Q: The target is a PRD domain-containing protein from Lactobacillus.

Target sequence: MQITNLISGIISIIQFQYKLTLDTNSFNYSRFITHLRILLVRLLRNHPNPNQKLDPSLLSFMKIKYNKAYDTAERIATYLHSKMGWTLDSDDKFYLVLHIFRVTSRQEK

Starting nanobody sequence: DVQLVESGGGLVQPGGSLRLSCAASESIADALIMAWYRQGPGEQRELVAVIIFDVDIYYADSVKGRFTISRDNAKNMVYLLMSNLRPEDTAVYYCNRFRGGPWGQGTQVTVSS

The predicted pose of the binder on its target:
């Protein structure tokens, strides 16, 4: 399935960037996959992002605070653009940053 | 939609303290971000403080060291503890969530001698 293949690619990018293997049995991993599916299905169906636009000052803060997760999200955005021609808006990218950080934070100890 | 109601504002003297509260109509436990904003007279609304995952906190430079954001997920509350208040902190204060609904009414903070 196309969505499943995209998710596998996203997971590979994260694991490469963090030099770790995600715990696929963890609650945070399950939650991450759920949010990824919702995002990718919406993009595949070309449905508009229903959320309000992100405050620019918060985005700037997030780039600094979550630098590694932000860099990883940019690589994922490039991957999705290469595979599907999609462009993530800043709101979707920012949500991806937070979920990457959450799923990796317990792995980097 | 989660409804957010701000309270706790008032008139205080410079150097004083206030604790603002933000009551949510539904659980905020799954909200990744909660934030406080303020809008002074004739100014644009600006970000004041952010709490992410209940642990990571950002403050605007103008309030760093004087303001403290916190949240209580069990009570569906977000707080802003303001100390050593200055006249330039005079504003209507709003809470919101990152992917939240419309702005609430806010709560007025006036710092004046």
């Amino acid at each position: 399935m196309q969505i499943t293949n995209l998710i596998s690619g996203i997971i590979s990018i994260i694991q490469f960037q963090y030099k770790l293997t995600l715990d696929t049995n963890s609650f945070n991993y399950s939650r991450f996959i759920t949010h990824l599916r919702i995002l990718l299905v919406r993009l595949l169906r070309n449905h508009p992002n229903p959320n309000q636009k992100l405050d620019p000052s918060l985005l700037s803060f997030m780039k600094i605070k979550y630098n590694k997760a932000y860099d990883t999200a940019e690589r994922i955005a490039t991957y999705l653009h290469s595979k599907m021609g999609w462009t993530l808006d800043s709101d979707d990218k920012f949500y991806l940053v937070l979920h990457i950080f959450r799923v990796t934070s317990r792995q980097e100890k | 939609d989660v409804q957010l109601v701000e309270s706790g504002g008032g008139l205080v003297q410079p150097g004083g303290s206030l604790r603002l509260s933000c009551a949510a109509s539904e659980s905020i436990a799954d909200a990744l971000i909660m934030a406080w904003y303020r809008q002074g007279p004739g100014e644009q609304r600006e970000l004041v403080a952010v709490i992410i995952f209940d642990v990571d906190i950002y403050y605007a430079d103008s309030v760093k060291g004087r303001f403290t954001i916190s949240r209580d997920n069990a009570k569906n509350m977000v707080y802003l503890l303001m100390s050593n208040l200055r006249p330039e902190d005079t504003a209507v204060y709003y809470c919101n969530r990152f992917r939240g609904g419309p702005w609430g009414q806010g709560t007025q903070v006036t710092v004046s001698s």

A: Every structure and binding outcome here is a prediction, with no experimental measurement behind it.

Q: Numbering each chain sequentially, say what changing the binder's tyrosine 58 to glutamate does to the interaction with the target.

A: It is predicted to loosen the interaction greatly. Tyr58, in CDR2, rests against the target's Phe61, and with glutamate the nanobody has no reliable modelled placement. Trading an aromatic ring for a charge beside a hydrophobic side chain is a likely cause. The starting design remains the current lead.

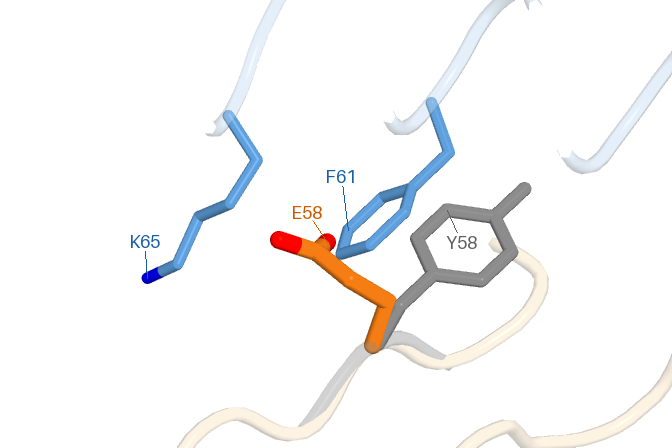
Tyrosine 58 to glutamate, overlaid on the earlier pose near target Phe61 and Lys65, with the old side chain gray, the new one orange and target residues blue. Only one of the repeated predictions is pictured each time, with dashes for its possible hydrogen bonds; the discussion ignores those that don't recur across predictions.

Q: Rate phenylalanine 53 to asparagine: helps, hurts, or neutral?

A: It hurts predicted binding. Phe53, also in CDR2, lies against the target's Leu98, Phe101 and Arg102. This candidate yields no trustworthy pose, but a small polar amide is probably a poor replacement for a ring on that largely nonpolar stretch of helix.

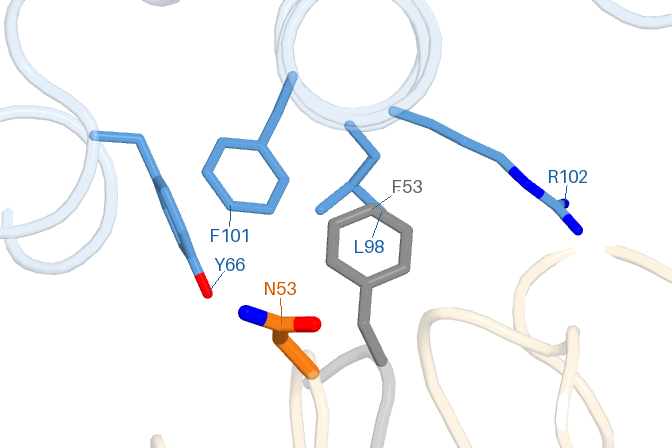
Phenylalanine 53 to asparagine, with target Tyr66, Leu98, Phe101 and Arg102.

Q: Relative to the current lead, is a candidate with aspartate 56 to glutamine and phenylalanine 98 to leucine a tighter or a looser binder?

A: Looser, by prediction. In CDR2, Asp56 forms a salt bridge with the target's Lys65 and a hydrogen bond to its Tyr66. In CDR3, Phe98 sits among target Leu54, Phe94, Tyr95 and Leu98. The candidate gives up both a charge and a ring, and its placement is uncertain, so neither mutation can be blamed alone.

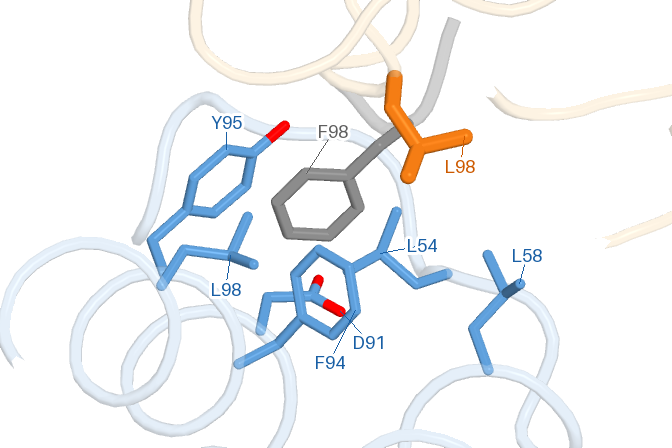
Phenylalanine 98 to leucine, with target residues including Leu54, Phe94, Tyr95 and Leu98.

Q: What do isoleucine 33 to valine and isoleucine 57 to proline together do to the interaction?

A: They tighten the modelled interaction. In CDR1, Ile33 touches target Leu58, Phe94 and Leu98, while the shorter valine keeps only Phe94. In CDR2, Ile57 has no consistent contact, and proline just grazes target Phe61. Elsewhere, the binder's Asp30 reaches target Arg31 and its Phe98 reaches target Leu58, while its Arg99 loses a salt bridge to target Asp92.

Valine may make room for Phe98, or proline may stiffen the loop, but their effects cannot be separated. Both mutations carry forward into the current lead.

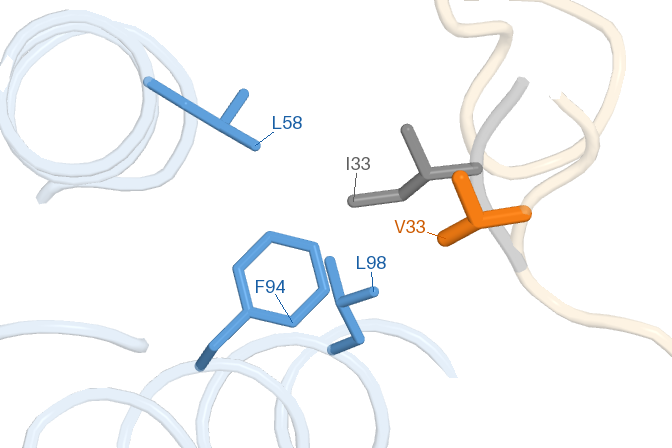
Isoleucine 33 to valine, with target Leu58, Phe94 and Leu98.

Q: Does aspartate 30 to asparagine help, hurt, or come out neutral?

A: It is neutral in the prediction. Asp30, in CDR1, makes a salt bridge with the target's Arg31, whereas asparagine only brushes that residue and target Arg102. The charge pair seems to add little, perhaps because water competes for it. The current lead keeps aspartate.

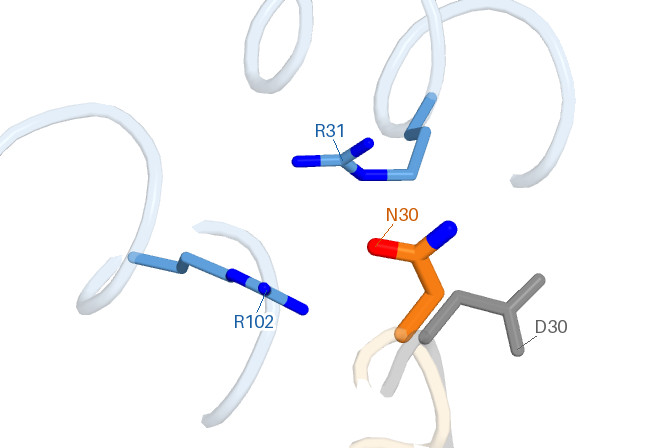
Aspartate 30 to asparagine, with target Arg31 and Arg102.

Q: Is the tyrosine 58 to tryptophan candidate tighter or looser than the current lead?

A: Tighter, as computed. In the current lead, Tyr58 hydrogen-bonds to the target's Asp55 and lies against its Ser57, Leu58 and Phe61. Tryptophan spreads over all of these and hydrogen-bonds to Ser57 instead. The broader ring plausibly covers the start of this helix better while still offering a donor. Although the binder's Asp30 loses its hold on target Arg31, this candidate becomes the current lead.

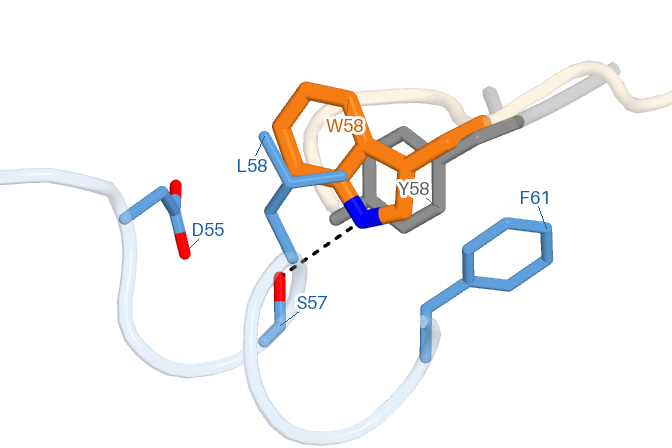
Tyrosine 58 to tryptophan, with target Asp55, Ser57, Leu58 and Phe61.

Q: Say what aspartate 56 to isoleucine does to the interaction.

A: It is expected to loosen it. Isoleucine touches target Phe61 and Lys65, but cannot reproduce aspartate's salt bridge to Lys65 or hydrogen bond to Tyr66. The binder's Ile52 also leaves target Tyr66, and its Trp58 loses the bond to target Ser57. New contact between binder Leu32 and target Tyr95 apparently does not compensate.

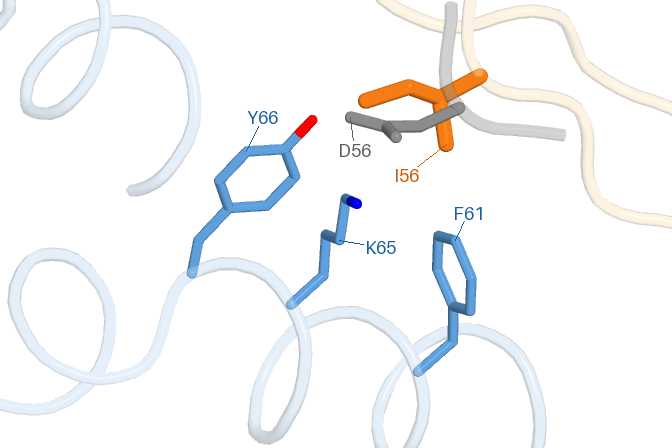
Aspartate 56 to isoleucine, with target Phe61, Lys65 and Tyr66.

Q: Rate phenylalanine 53 to tryptophan: helps, hurts, or neutral?

A: It hurts computed affinity. Phe53 now fits among target Tyr66, Leu98, Phe101 and Arg102. Tryptophan keeps the others but loses Leu98, and the binder's Arg99 drops its hydrogen bond to the backbone of target Gln52. The larger ring may be unable to settle as closely into this site.

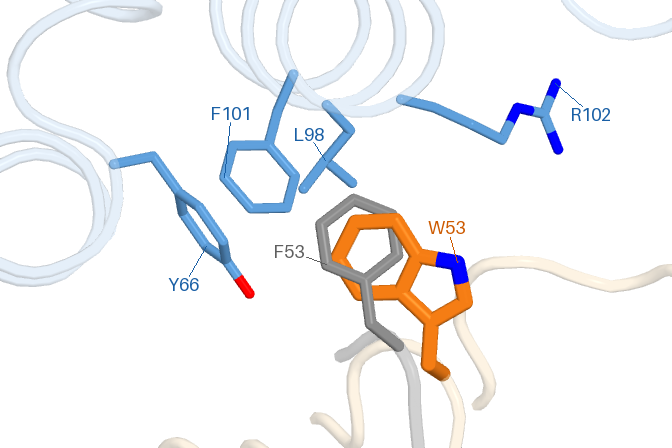
Phenylalanine 53 to tryptophan, with target Tyr66, Leu98, Phe101 and Arg102.

Q: Against the current lead, does aspartate 56 to tyrosine give a tighter or a looser binder?

A: A far looser one, the prediction says. Tyrosine lies against target Phe61, Lys65 and Tyr66 without aspartate's salt bridge or hydrogen bond. The binder's Ile52 loses target Leu98, and its Arg99 loses the Gln52 backbone bond and approaches the like-charged target Arg42. Salt bridges appear from binder Asp30 to target Arg31 and from binder Arg99 to target Asp92, yet the bulky ring seems to unsettle the interface overall.

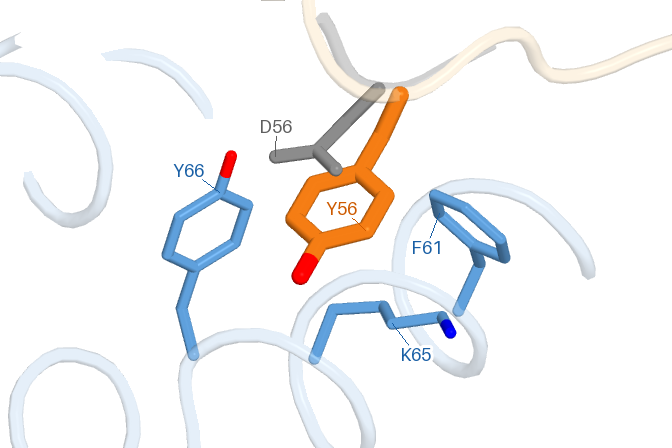
Aspartate 56 to tyrosine, with target Phe61, Lys65 and Tyr66.

Q: What does arginine 99 to glutamine do to the interaction?

A: Nothing notable; the predicted interaction holds. Arg99, in CDR3, touches the target's Asn51, bonds to its Gln52 backbone and forms a salt bridge with its Asp91. Glutamine still meets Asn51 and hydrogen-bonds to Asp91, which suggests a neutral polar partner can suffice here. Arginine stays in the current lead.

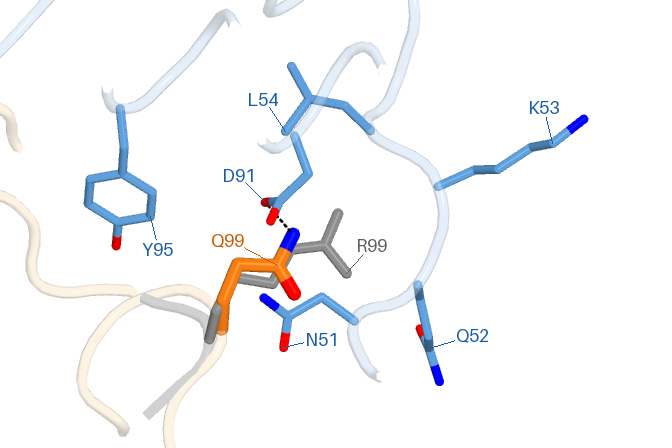
Arginine 99 to glutamine, with target residues including Asn51, Gln52 and Asp91.

Q: Is tryptophan 58 to isoleucine helpful, harmful, or neutral?

A: Very harmful to predicted binding. Tryptophan covers target Asp55, Ser57, Leu58 and Phe61, while the isoleucine candidate has no dependable pose to inspect. Isoleucine lacks both the flat face and the hydrogen-bond donor, so being hydrophobic is probably not enough at this position.

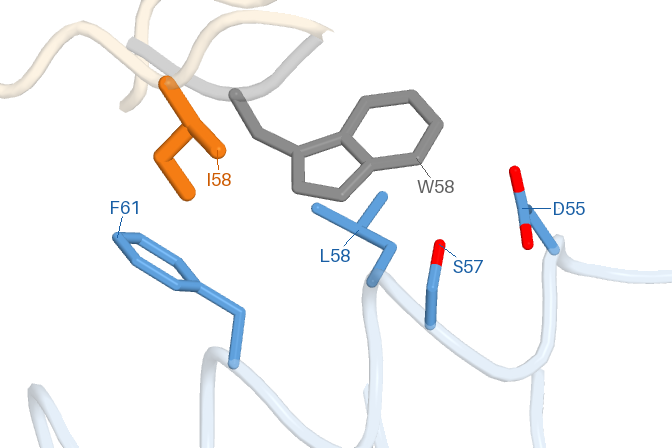
Tryptophan 58 to isoleucine, with target Asp55, Ser57, Leu58 and Phe61.

Q: Is the phenylalanine 53 to tyrosine candidate a tighter or a looser binder than the current lead?

A: Looser, as modelled. Tyrosine retains the contacts with target Tyr66, Leu98, Phe101 and Arg102, and adds a hydrogen bond to the Leu98 backbone. The contacts do not explain the result. One possibility is that stripping water from the hydroxyl costs more than the new bond returns.

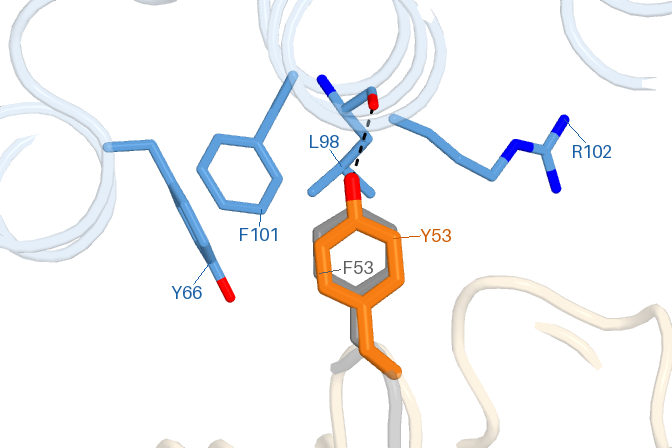
Phenylalanine 53 to tyrosine, with target Tyr66, Leu98, Phe101 and Arg102.

Q: Say what aspartate 56 to lysine does to the interaction.

A: It loosens the computed interaction sharply. Aspartate pairs with target Lys65 and Tyr66, and with lysine no convincing bound arrangement emerges. Reversing the charge would put one lysine beside another, likely turning attraction into repulsion.

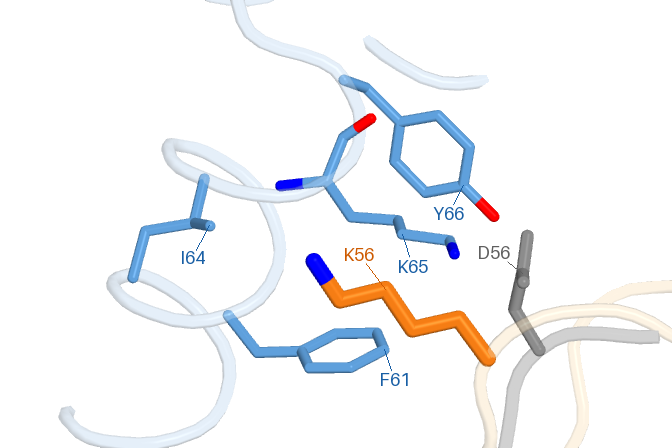
Aspartate 56 to lysine, overlaid on the earlier pose, with target Phe61, Ile64, Lys65 and Tyr66.

Q: Rate tryptophan 58 to valine: helps, hurts, or neutral?

A: It hurts, by prediction. Valine still touches target Ser57, Leu58 and Phe61, but loses Asp55 and the hydrogen bond to Ser57, which the binder's Asp61 now supplies. The binder's Asp56 shifts its packing from target Lys65 to Phe61, and its Arg99 lets go of target Asn51 and Gln52. A small branched side chain again seems a poor substitute for the ring, though the contacts do not reveal why valine suffers less than isoleucine.

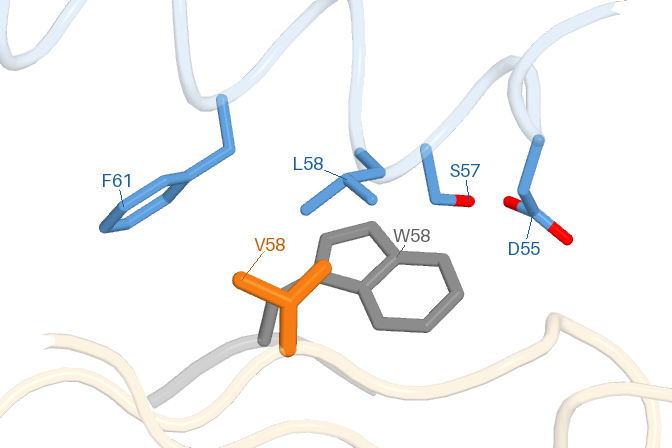
Tryptophan 58 to valine, with target Asp55, Ser57, Leu58 and Phe61.

Q: With valine 33 to isoleucine and arginine 99 to histidine, is the candidate tighter or looser than the current lead?

A: It is predicted to be looser. Isoleucine adds target Tyr95 and Leu98 to valine's contact with Phe94, and binder Asp30 regains its salt bridge to target Arg31. Histidine touches only target Asp91, without arginine's salt bridge or its reach to Asn51 and Gln52. Lost polar contacts or crowding at position 33 could be responsible, but neither mutation is tested alone.

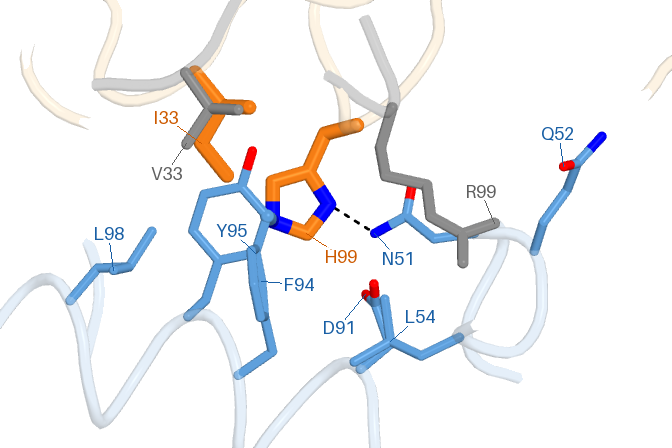
Arginine 99 to histidine and valine 33 to isoleucine, with target residues including Asn51, Asp91, Phe94 and Leu98.

Q: What does aspartate 56 to asparagine do to the interaction?

A: It loosens the modelled interaction. Asparagine keeps the hydrogen bond to target Tyr66 and touches Phe61, but loses Lys65, while binder Asp30 pairs with target Arg31 again. Because asparagine is nearly the same shape as aspartate, this is the clearest sign that the negative charge itself matters at position 56.

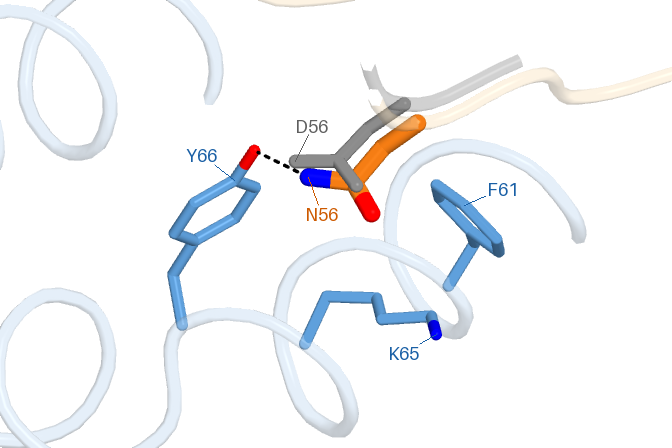
Aspartate 56 to asparagine, with target Phe61, Lys65 and Tyr66.

Q: Does leucine 32 to phenylalanine help, hurt, or make no difference?

A: It helps predicted binding. Leu32, in CDR1, meets target Leu98, His99 and Arg102, and phenylalanine keeps these while extending to Arg31. The binder's Asp30 gains a backbone hydrogen bond with that arginine, and its Val33 picks up target Leu98 as its Ile52 loses it. An aromatic face may suit the flat arginine and histidine groups here. This candidate becomes the current lead.

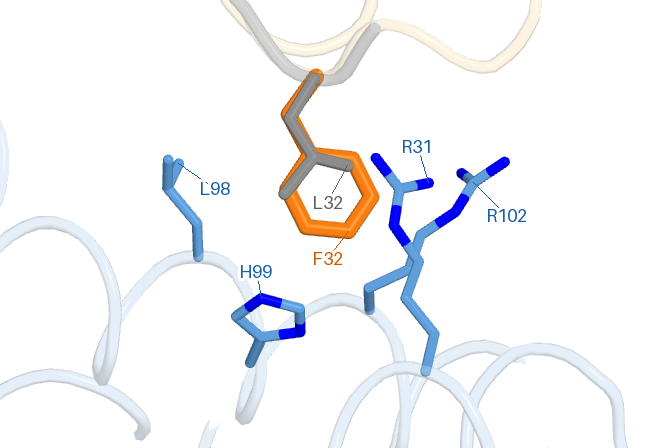
Leucine 32 to phenylalanine, with target Arg31, Leu98, His99 and Arg102.

Q: Which design comes out best overall?

A: The one combining leucine 32 to phenylalanine, isoleucine 33 to valine, isoleucine 57 to proline and tyrosine 58 to tryptophan. It is predicted to bind far better than the starting nanobody, with moderate confidence in the modelled interface.

Final sequence: DVQLVESGGGLVQPGGSLRLSCAASESIADAFVMAWYRQGPGEQRELVAVIIFDVDPWYADSVKGRFTISRDNAKNMVYLLMSNLRPEDTAVYYCNRFRGGPWGQGTQVTVSS

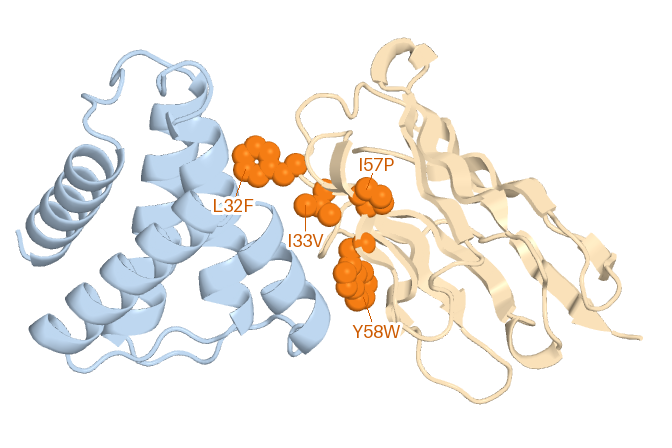
The whole final complex, with the target pale blue, the binder pale orange and side chains that differ from the start as orange spheres.

Q: What does this target want from a binder?

A: The predictions favor aromatic side chains fitted to each patch of its helices. At binder position 58 they favor tryptophan, lying across target Leu58 and Phe61 and bonding to Ser57. At 53 they favor phenylalanine, against target Tyr66, Leu98, Phe101 and Arg102, and at 32 phenylalanine again, reaching target Arg31. The charge that matters most appears to be Asp56, paired with target Lys65 and Tyr66.

The binder's Ile52 and Phe98 add hydrophobic contact, though neither is varied alone, and Val33 and Pro57 are supported only as a pair. There is more latitude at binder positions 30 and 99, where asparagine and glutamine, respectively, leave predicted affinity about the same.

The predictions argue against glutamate or branched aliphatic residues at 58, larger or more polar residues at 53, and every tested replacement for Asp56, especially lysine and tyrosine.